# Designing a minibinder against Geomicrobium CheD

The target is CheD, a probable chemoreceptor glutamine deamidase from an unclassified Geomicrobium, possibly represented here by a single domain. Its site consists mostly of loops, bordered by helix and strand residues. The 71-residue binder meets it through its first helix and second strand.

Target sequence: MRVEQPRMLSAGMGEVVMGFNEDVLHVSSLGSCVAVCLYSNKKNIALLGHVVLPEYKSRGQEPSLSKPVKYADIAIPYMVRILTSRYNVPLSDCRAKIVGGAQMFAVLRDVEDRLQIGMRNVAVIKKMLVDLGIELVAEETGGTTGRTVRFHATTKQLTIRTKGDQLTTY

Starting binder: QRYTEEDLEELIARMHEVIDKLFEEGLESAKERLRELHPRFKAVVKELGVPIKVELELTDDRVVVTIFPIR

The two are predicted to dock like this:
Amino acid sequence: MRVEQPRMLSAGMGEVVMGFNEDVLHVSSLGSCVAVCLYSNKKNIALLGHVVLPEYKSRGQEPSLSKPVKYADIAIPYMVRILTSRYNVPLSDCRAKIVGGAQMFAVLRDVEDRLQIGMRNVAVIKKMLVDLGIELVAEETGGTTGRTVRFHATTKQLTIRTKGDQLTTY
Amino acid sequence: QRYTEEDLEELIARMHEVIDKLFEEGLESAKERLRELHPRFKAVVKELGVPIKVELELTDDRVVVTIFPIR
Repeated sequence: MRVEQPRMLSAGMGEVVMGFNEDVLHVSSLGSCVAVCLYSNKKNIALLGHVVLPEYKSRGQEPSLSKPVKYADIAIPYMVRILTSRYNVPLSDCRAKIVGGAQMFAVLRDVEDRLQIGMRNVAVIKKMLVDLGIELVAEETGGTTGRTVRFHATTKQLTIRTKGDQLTTY
Repeated sequence: QRYTEEDLEELIARMHEVIDKLFEEGLESAKERLRELHPRFKAVVKELGVPIKVELELTDDRVVVTIFPIR
């Protein structure tokens, strides 16, 4: 029997990657973007989406399939549909962990809340999870520091690296 | 109108990622790169006609990016 090395699959801005078993899913350099881990609590199947903006504002047009998770309000239903419809994961088995949504800019008075992209991303993602009844198991969001994340499809562990190589596991 | 609200939001998100990636190369390298990028950021904001101003402050231990409305 031959043991294959675990795959590491990276998602760029607006991209989503899917992993199984020993796969490790990865997003680097999260600023205001949010990494959404959506996984089965019973199967070794996970998605990691790199969400960029809170809301899709195009009137009547379908979002681009090349960046299917660019917008938080589109991303969550899209990722759920993959697990539930394509891989037959019951919705009740879906769980989420999220990371990111930093505000790395100093904001002086009179800047409107709409420029707080990080916290807006987090807010929309959490609303979508609540509306779909998906349990948010762990959250490492906000703050002022960028993050790099790895999600392990079998163990469901989310490892976060921040400035100074600090590691936290959720 | 030369920009949409989405164009502004995406610019902000990309600035966060660019700045964070530059610091992966080390603070002094990031400072040098940002000194070159600063006028380009300001030029893009002006060209798009966005009603904000973007300033970069480089200190010994950090980079501060400040965004304010032009009003």

All structures and outcomes here are computational predictions, not laboratory measurements. Each step is compared with the parent sequence, the best design up to that point.

## L8Y/E10R

Q: What does L8Y/E10R do in the first helix?

A: It is expected to hurt, and the variant has no reliable pose. In the parent, binder Leu8 rests against target Leu115, and binder Glu10 forms a salt bridge with target Lys70. Arginine may repel that lysine, or tyrosine may fit poorly.

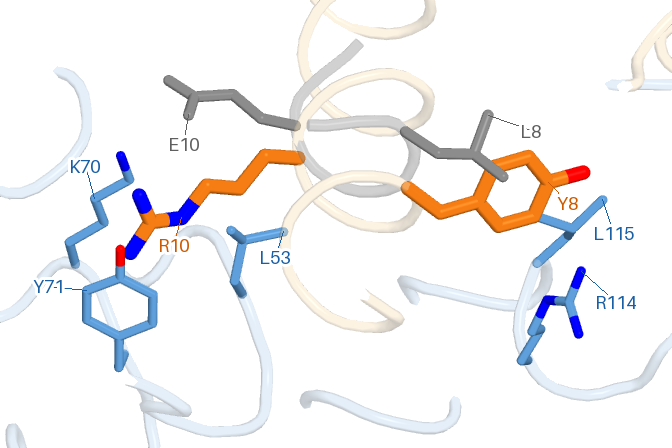
L8Y/E10R overlaid on the parent's pose near target Lys70 and Leu115, with old side chains gray, new ones orange and target residues blue. Only one of the repeated predictions is pictured each time, with dashes for its possible hydrogen bonds; the discussion ignores those that don't recur across predictions.

## E17R/V65M

Q: How does E17R/V65M fare?

A: The modelled interaction gets weaker, with no dependable placement. The parent's helical Glu17 touches target Met13 and Cys33 and hydrogen-bonds to His50. Its strand residue Val65 touches target Phe105 and pairs backbones with Ala106. Either longer side chain could be disruptive.

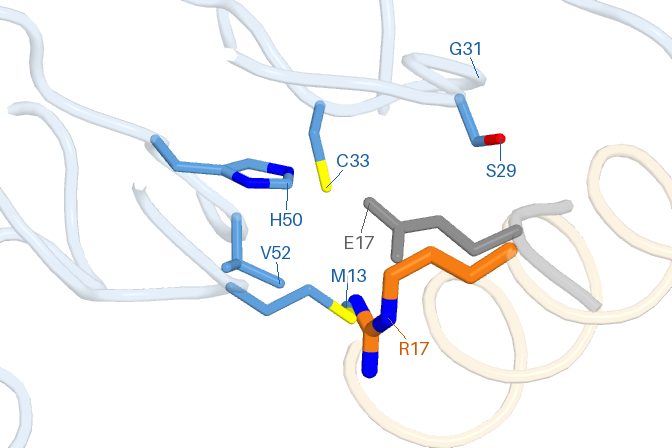
E17R overlaid on the parent's pose near target Met13, Cys33 and His50.

## A13M/K21P

Q: What follows from A13M/K21P in the first helix?

A: The pair is expected to hurt, leaving the pose uncertain. Binder Ala13 only grazes target Met13, Ser32 and Val52, while binder Lys21 lies against target Ser29. Methionine may crowd the site, and proline, lacking a backbone NH, may distort the helix.

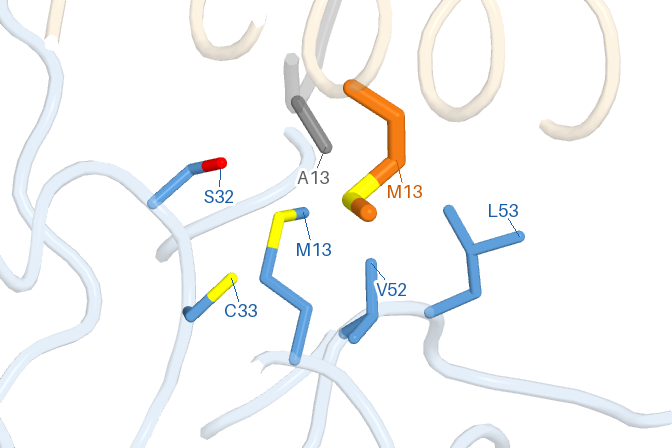
A13M overlaid on the parent's pose near target Met13, Ser32 and Val52.

## E9G/E10Y

Q: What if E9G/E10Y removes two helical charges?

A: The prediction is about unchanged. Binder Gly9 gives up glutamate's salt bridges with target Lys57 and Arg120 and merely brushes Leu53 and Ile117. Binder Tyr10 trades a salt bridge for packing against target Met13, Val52 and Lys70. Those bridges may be worth little, or the ring may compensate.

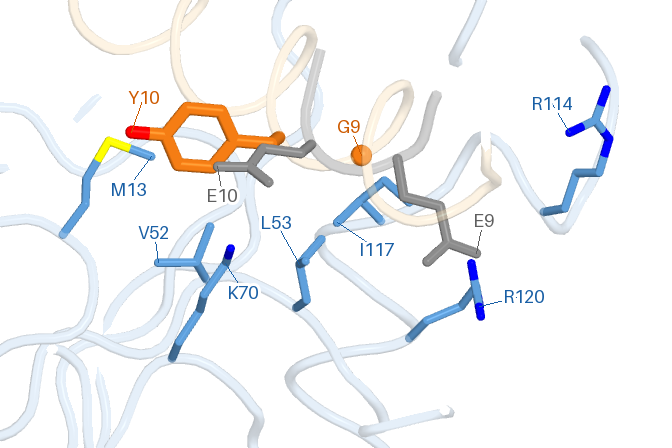
E9G/E10Y near target Val52, Lys70, Ile117 and Arg120.

## K21R

Q: Does K21R alone matter?

A: The modelled interaction stays about level. Binder Arg21 keeps the positive charge but only skims target Ser29, where lysine packs, suggesting this contact contributes little. The parent keeps lysine.

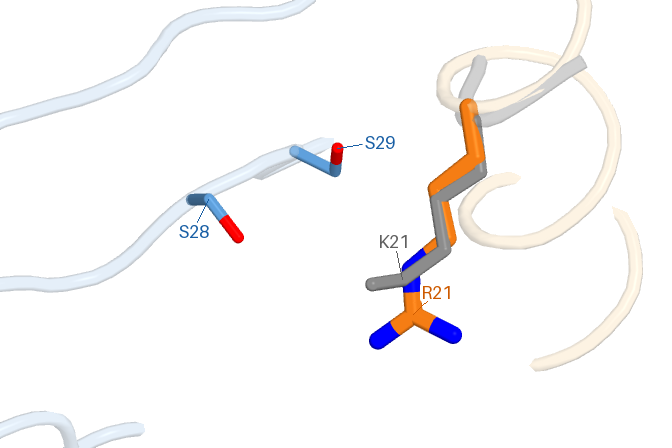
K21R beside target Ser28 and Ser29.

## T66S/F68D

Q: How does the second strand take T66S/F68D?

A: These replacements are expected to hurt, and no trustworthy pose emerges. Binder Thr66 hardly reaches target Ala106 and binder Phe68 has no consistent partner, so the parent's contacts do not explain this. Serine and aspartate favor strands less, which may unsettle the binder.

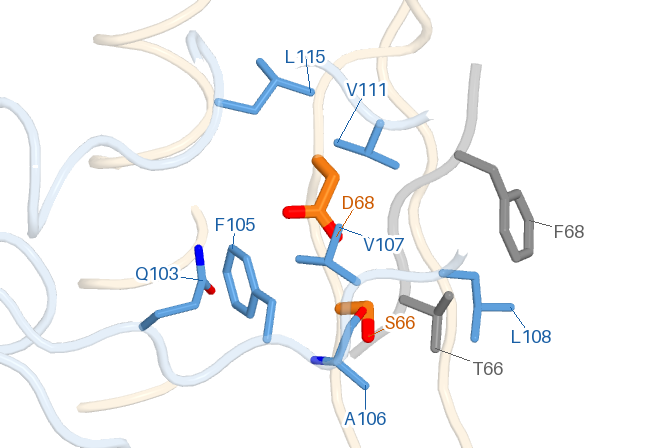
T66S/F68D overlaid on the parent's pose near target Ala106, Val107 and Leu108.

## E9L/H16Q

Q: What comes of E9L/H16Q in the first helix?

A: The modelled interaction gets much stronger, and this becomes the parent sequence. Binder Leu9 gives up the salt bridges with target Lys57 and Arg120 and nestles against Leu115 and Ile117. Binder Gln16 keeps histidine's packing on target Gly31, Met104 and Phe105 and its hydrogen bond to the Met104 backbone, while bonding to Ser32 instead of Gln103.

Leucine plausibly suits the hydrophobic patch, and flexible glutamine the polar groups between the loops, but their contributions cannot be separated.

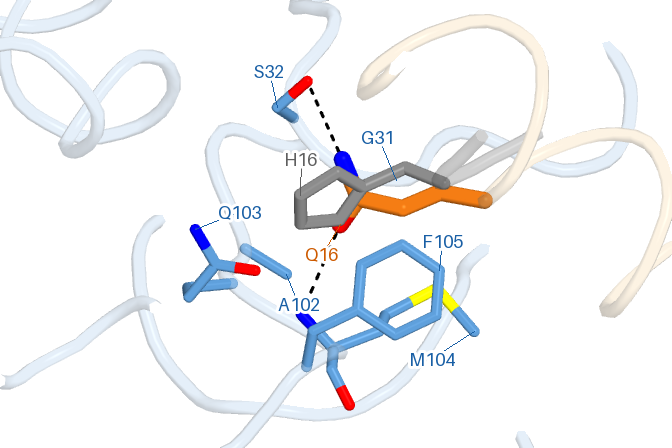
H16Q among target Gly31, Ser32, Gln103, Met104 and Phe105.

## A13Y/L48Y

Q: What happens with A13Y/L48Y, one replacement in each helix?

A: It is expected to hurt greatly, with no reliable pose. The parent's Ala13 lightly touches target Met13, Ser32, Cys33 and Val52, and its Leu48 grazes target Arg114. Light contact need not mean spare room, and either ring may be too large.

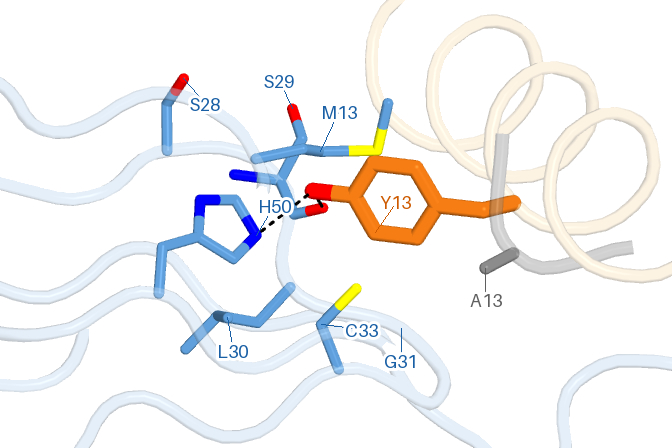
A13Y near target Met13, Gly31, Cys33 and His50.

## E17R

Q: What does E17R do by itself?

A: The modelled interaction weakens. Binder Arg17 still touches target Met13 and Ser29, but packs against His50 instead of hydrogen-bonding to it, and bonds to the Ser28 backbone. Binder Gln16 loses contact with target Gly31. Arginine's length or positive charge may suit this spot poorly.

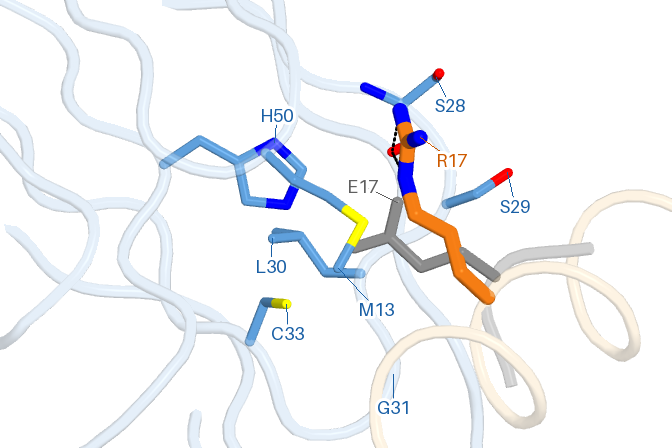
E17R near target Met13, Ser28, Ser29 and His50.

## E17S

Q: And E17S at the same position?

A: Little change is predicted, so glutamate stays. Binder Ser17 replaces the packing and the bond to target His50 with a hydrogen bond to the target's Ser29 backbone, and binder Glu24 gains a salt bridge with target Arg161. The His50 bond therefore looks dispensable, suggesting that arginine's penalty comes from its own size or charge.

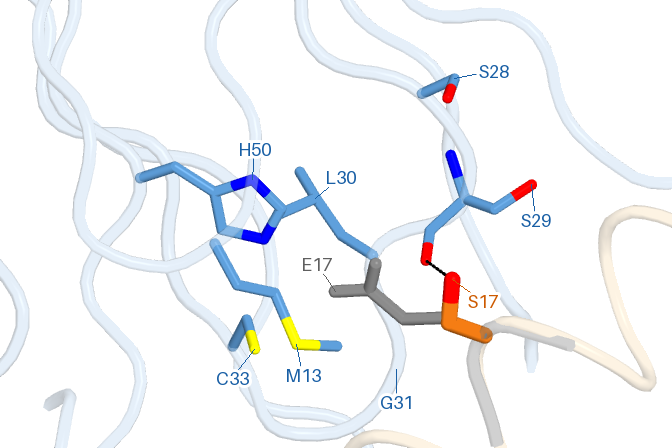
E17S near target Met13, Ser29 and His50.

## I19M/H38Y

Q: What is the effect of I19M/H38Y?

A: It is expected to help, and both replacements enter the parent sequence. Binder Met19 lies against target Phe105, as isoleucine does, while binder Ile12 loses that contact. Position 38, in the second helix, has no lasting target contact before or after. The contacts leave the gain unexplained: methionine may mold better to the ring, or tyrosine may steady the fold.

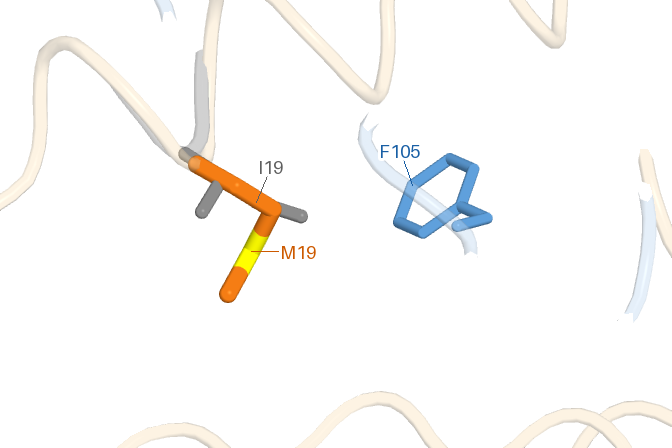
I19M beside target Phe105.

## E17R/M19L

Q: Where does E17R/M19L lead?

A: The modelled interaction gets weaker. Binder Arg17 again exchanges the hydrogen bond to target His50 for packing, and bonds to Ser28. Binder Leu19 keeps methionine's contact with target Phe105. Since E17R alone is also unfavorable, leucine need not be responsible.

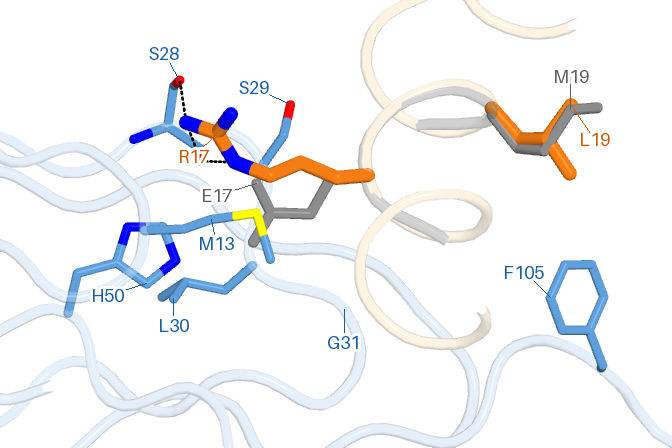
E17R/M19L near target Ser28, His50 and Phe105.

## A13I/K21F

Q: How does the hydrophobic pair A13I/K21F perform?

A: A large loss in predicted binding follows. Binder Ile13 presses on target Met13, Val52, Leu53 and Ile117, where alanine makes only light contact, and binder Phe21 takes over lysine's contact with target Ser29. Binder Glu17 loses touch with target Met13. Extra bulk at binder position 13 may displace the helix, though it is never tested alone.

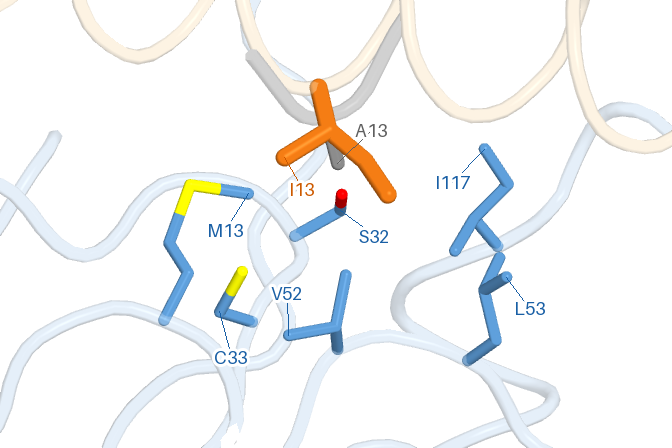
A13I near target Met13, Val52, Leu53 and Ile117.

## D20S

Q: What does D20S change in the first helix?

A: The modelled interaction gets stronger, and Ser20 joins the parent sequence. Binder Asp20 hydrogen-bonds to target Ser29 and touches Ser29, Met104 and Gly146. Serine loses Gly146 but bonds to the backbone of target Ser29 and Leu30.

Nearby, binder Gln16 regains a bond to target Gln103 and binder Met19 reaches target Met104, although binder Glu5 and Leu8 lose contacts. A small, neutral hydroxyl probably fits against this loop more easily than a carboxylate, which is costly to strip of water.

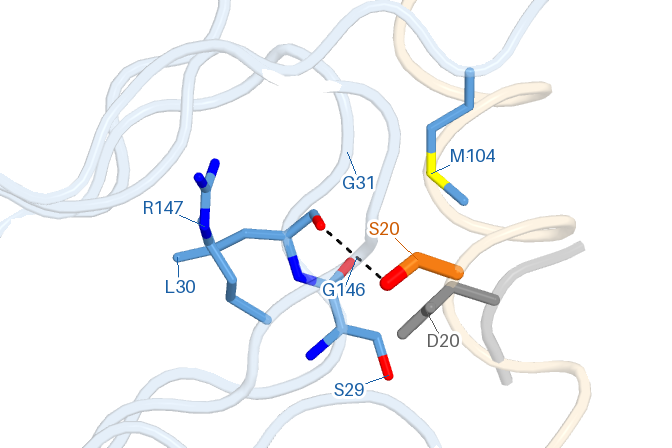
D20S near target Ser29, Leu30, Met104 and Gly146.

## K21R

Q: What about K21R on this parent?

A: The prediction barely moves, and lysine is retained. Either binder side chain rests against target Ser29, so the two long, positive residues appear interchangeable.

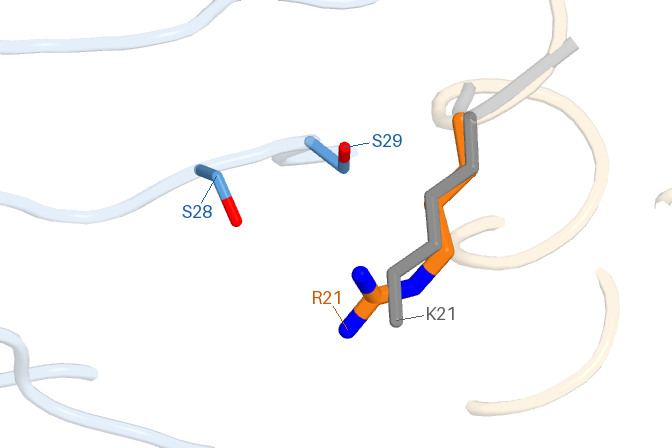
K21R next to target Ser28 and Ser29.

## I12F/Q16E

Q: What results from I12F/Q16E in the first helix?

A: It is expected to hurt. Binder Phe12 keeps isoleucine's contacts with target Phe105 and Ile117 and adds Leu115, while binder Leu9 loses Leu115. Binder Glu16 still bonds to the target's Met104 backbone but switches from Gln103 to Ser32. The ring may crowd out the leucine, or the negative charge may be unwelcome between the loops.

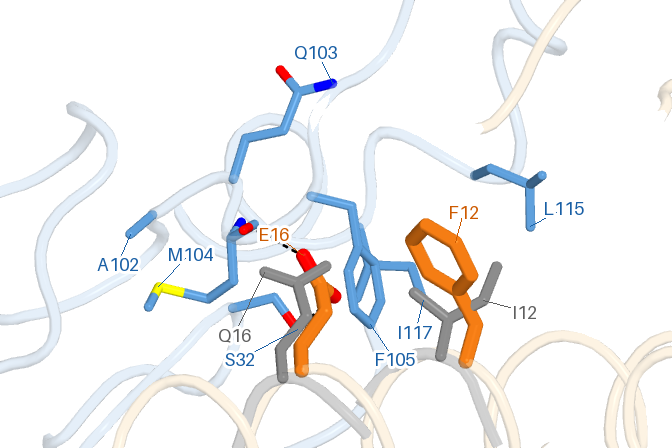
I12F/Q16E near target Ser32, Gln103, Phe105 and Leu115.

## R14V/F23W

Q: How does R14V/F23W compare in the same helix?

A: The modelled interaction is roughly the same, and neither replacement is kept. Binder Val14 touches target Met13, as arginine does. Binder Trp23 extends phenylalanine's contact with target Lys163 to Arg161 and Thr162, without evident benefit.

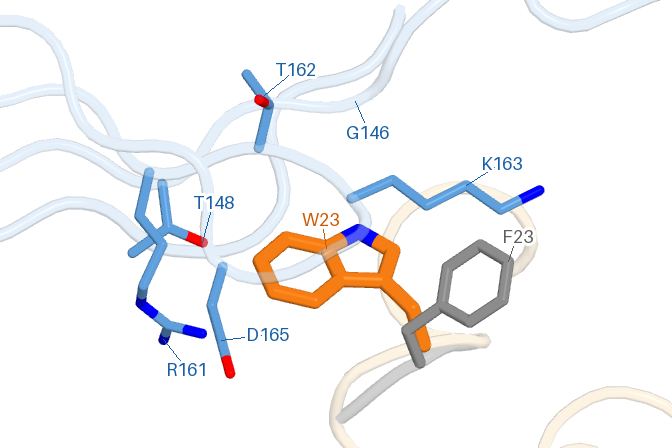
F23W near target Arg161, Thr162 and Lys163.

## What the predictions favor

The best design carries E9L/H16Q/I19M/D20S/H38Y. Its modelled interaction is much stronger than the starting binder's, and its interface is confidently predicted.

Final binder: QRYTEEDLLELIARMQEVMSKLFEEGLESAKERLRELYPRFKAVVKELGVPIKVELELTDDRVVVTIFPIR

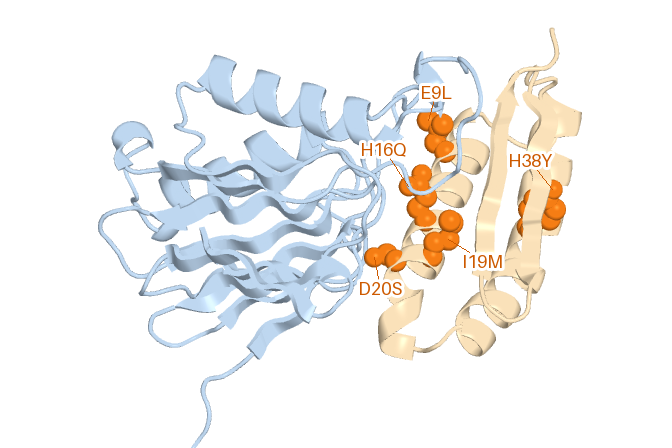
The final complex, with the target pale blue, the binder pale orange and side chains that differ from the start as orange spheres.

The predictions favor hydrophobic side chains around target Phe105, supplied by binder Ile12, Met15, Met19, Phe41, Val65 and Ile67, with binder Leu9 covering target Leu115 and Ile117. Binder Val65 and Ile67 also pair backbones with the target's Ala106 to Leu108 stretch, so that strand seems worth preserving.

Neutral hydrogen-bonding side chains suit the loops: binder Gln16 at target Gln103 and Met104, and binder Ser20 at target Ser29 and Leu30. Only the serine's benefit is shown in isolation. Binder glutamates 5, 6, 10 and 24 meet target Arg114, Lys70 and Arg161, though no step proves these salt bridges essential.

The clearest thing to avoid is arginine at binder position 17. With less certainty, since they come in pairs, the predictions also disfavor bulk at binder positions 12 and 13, a negative charge at 16, a positive charge at 10, proline in the first helix and poor strand formers at 66 and 68.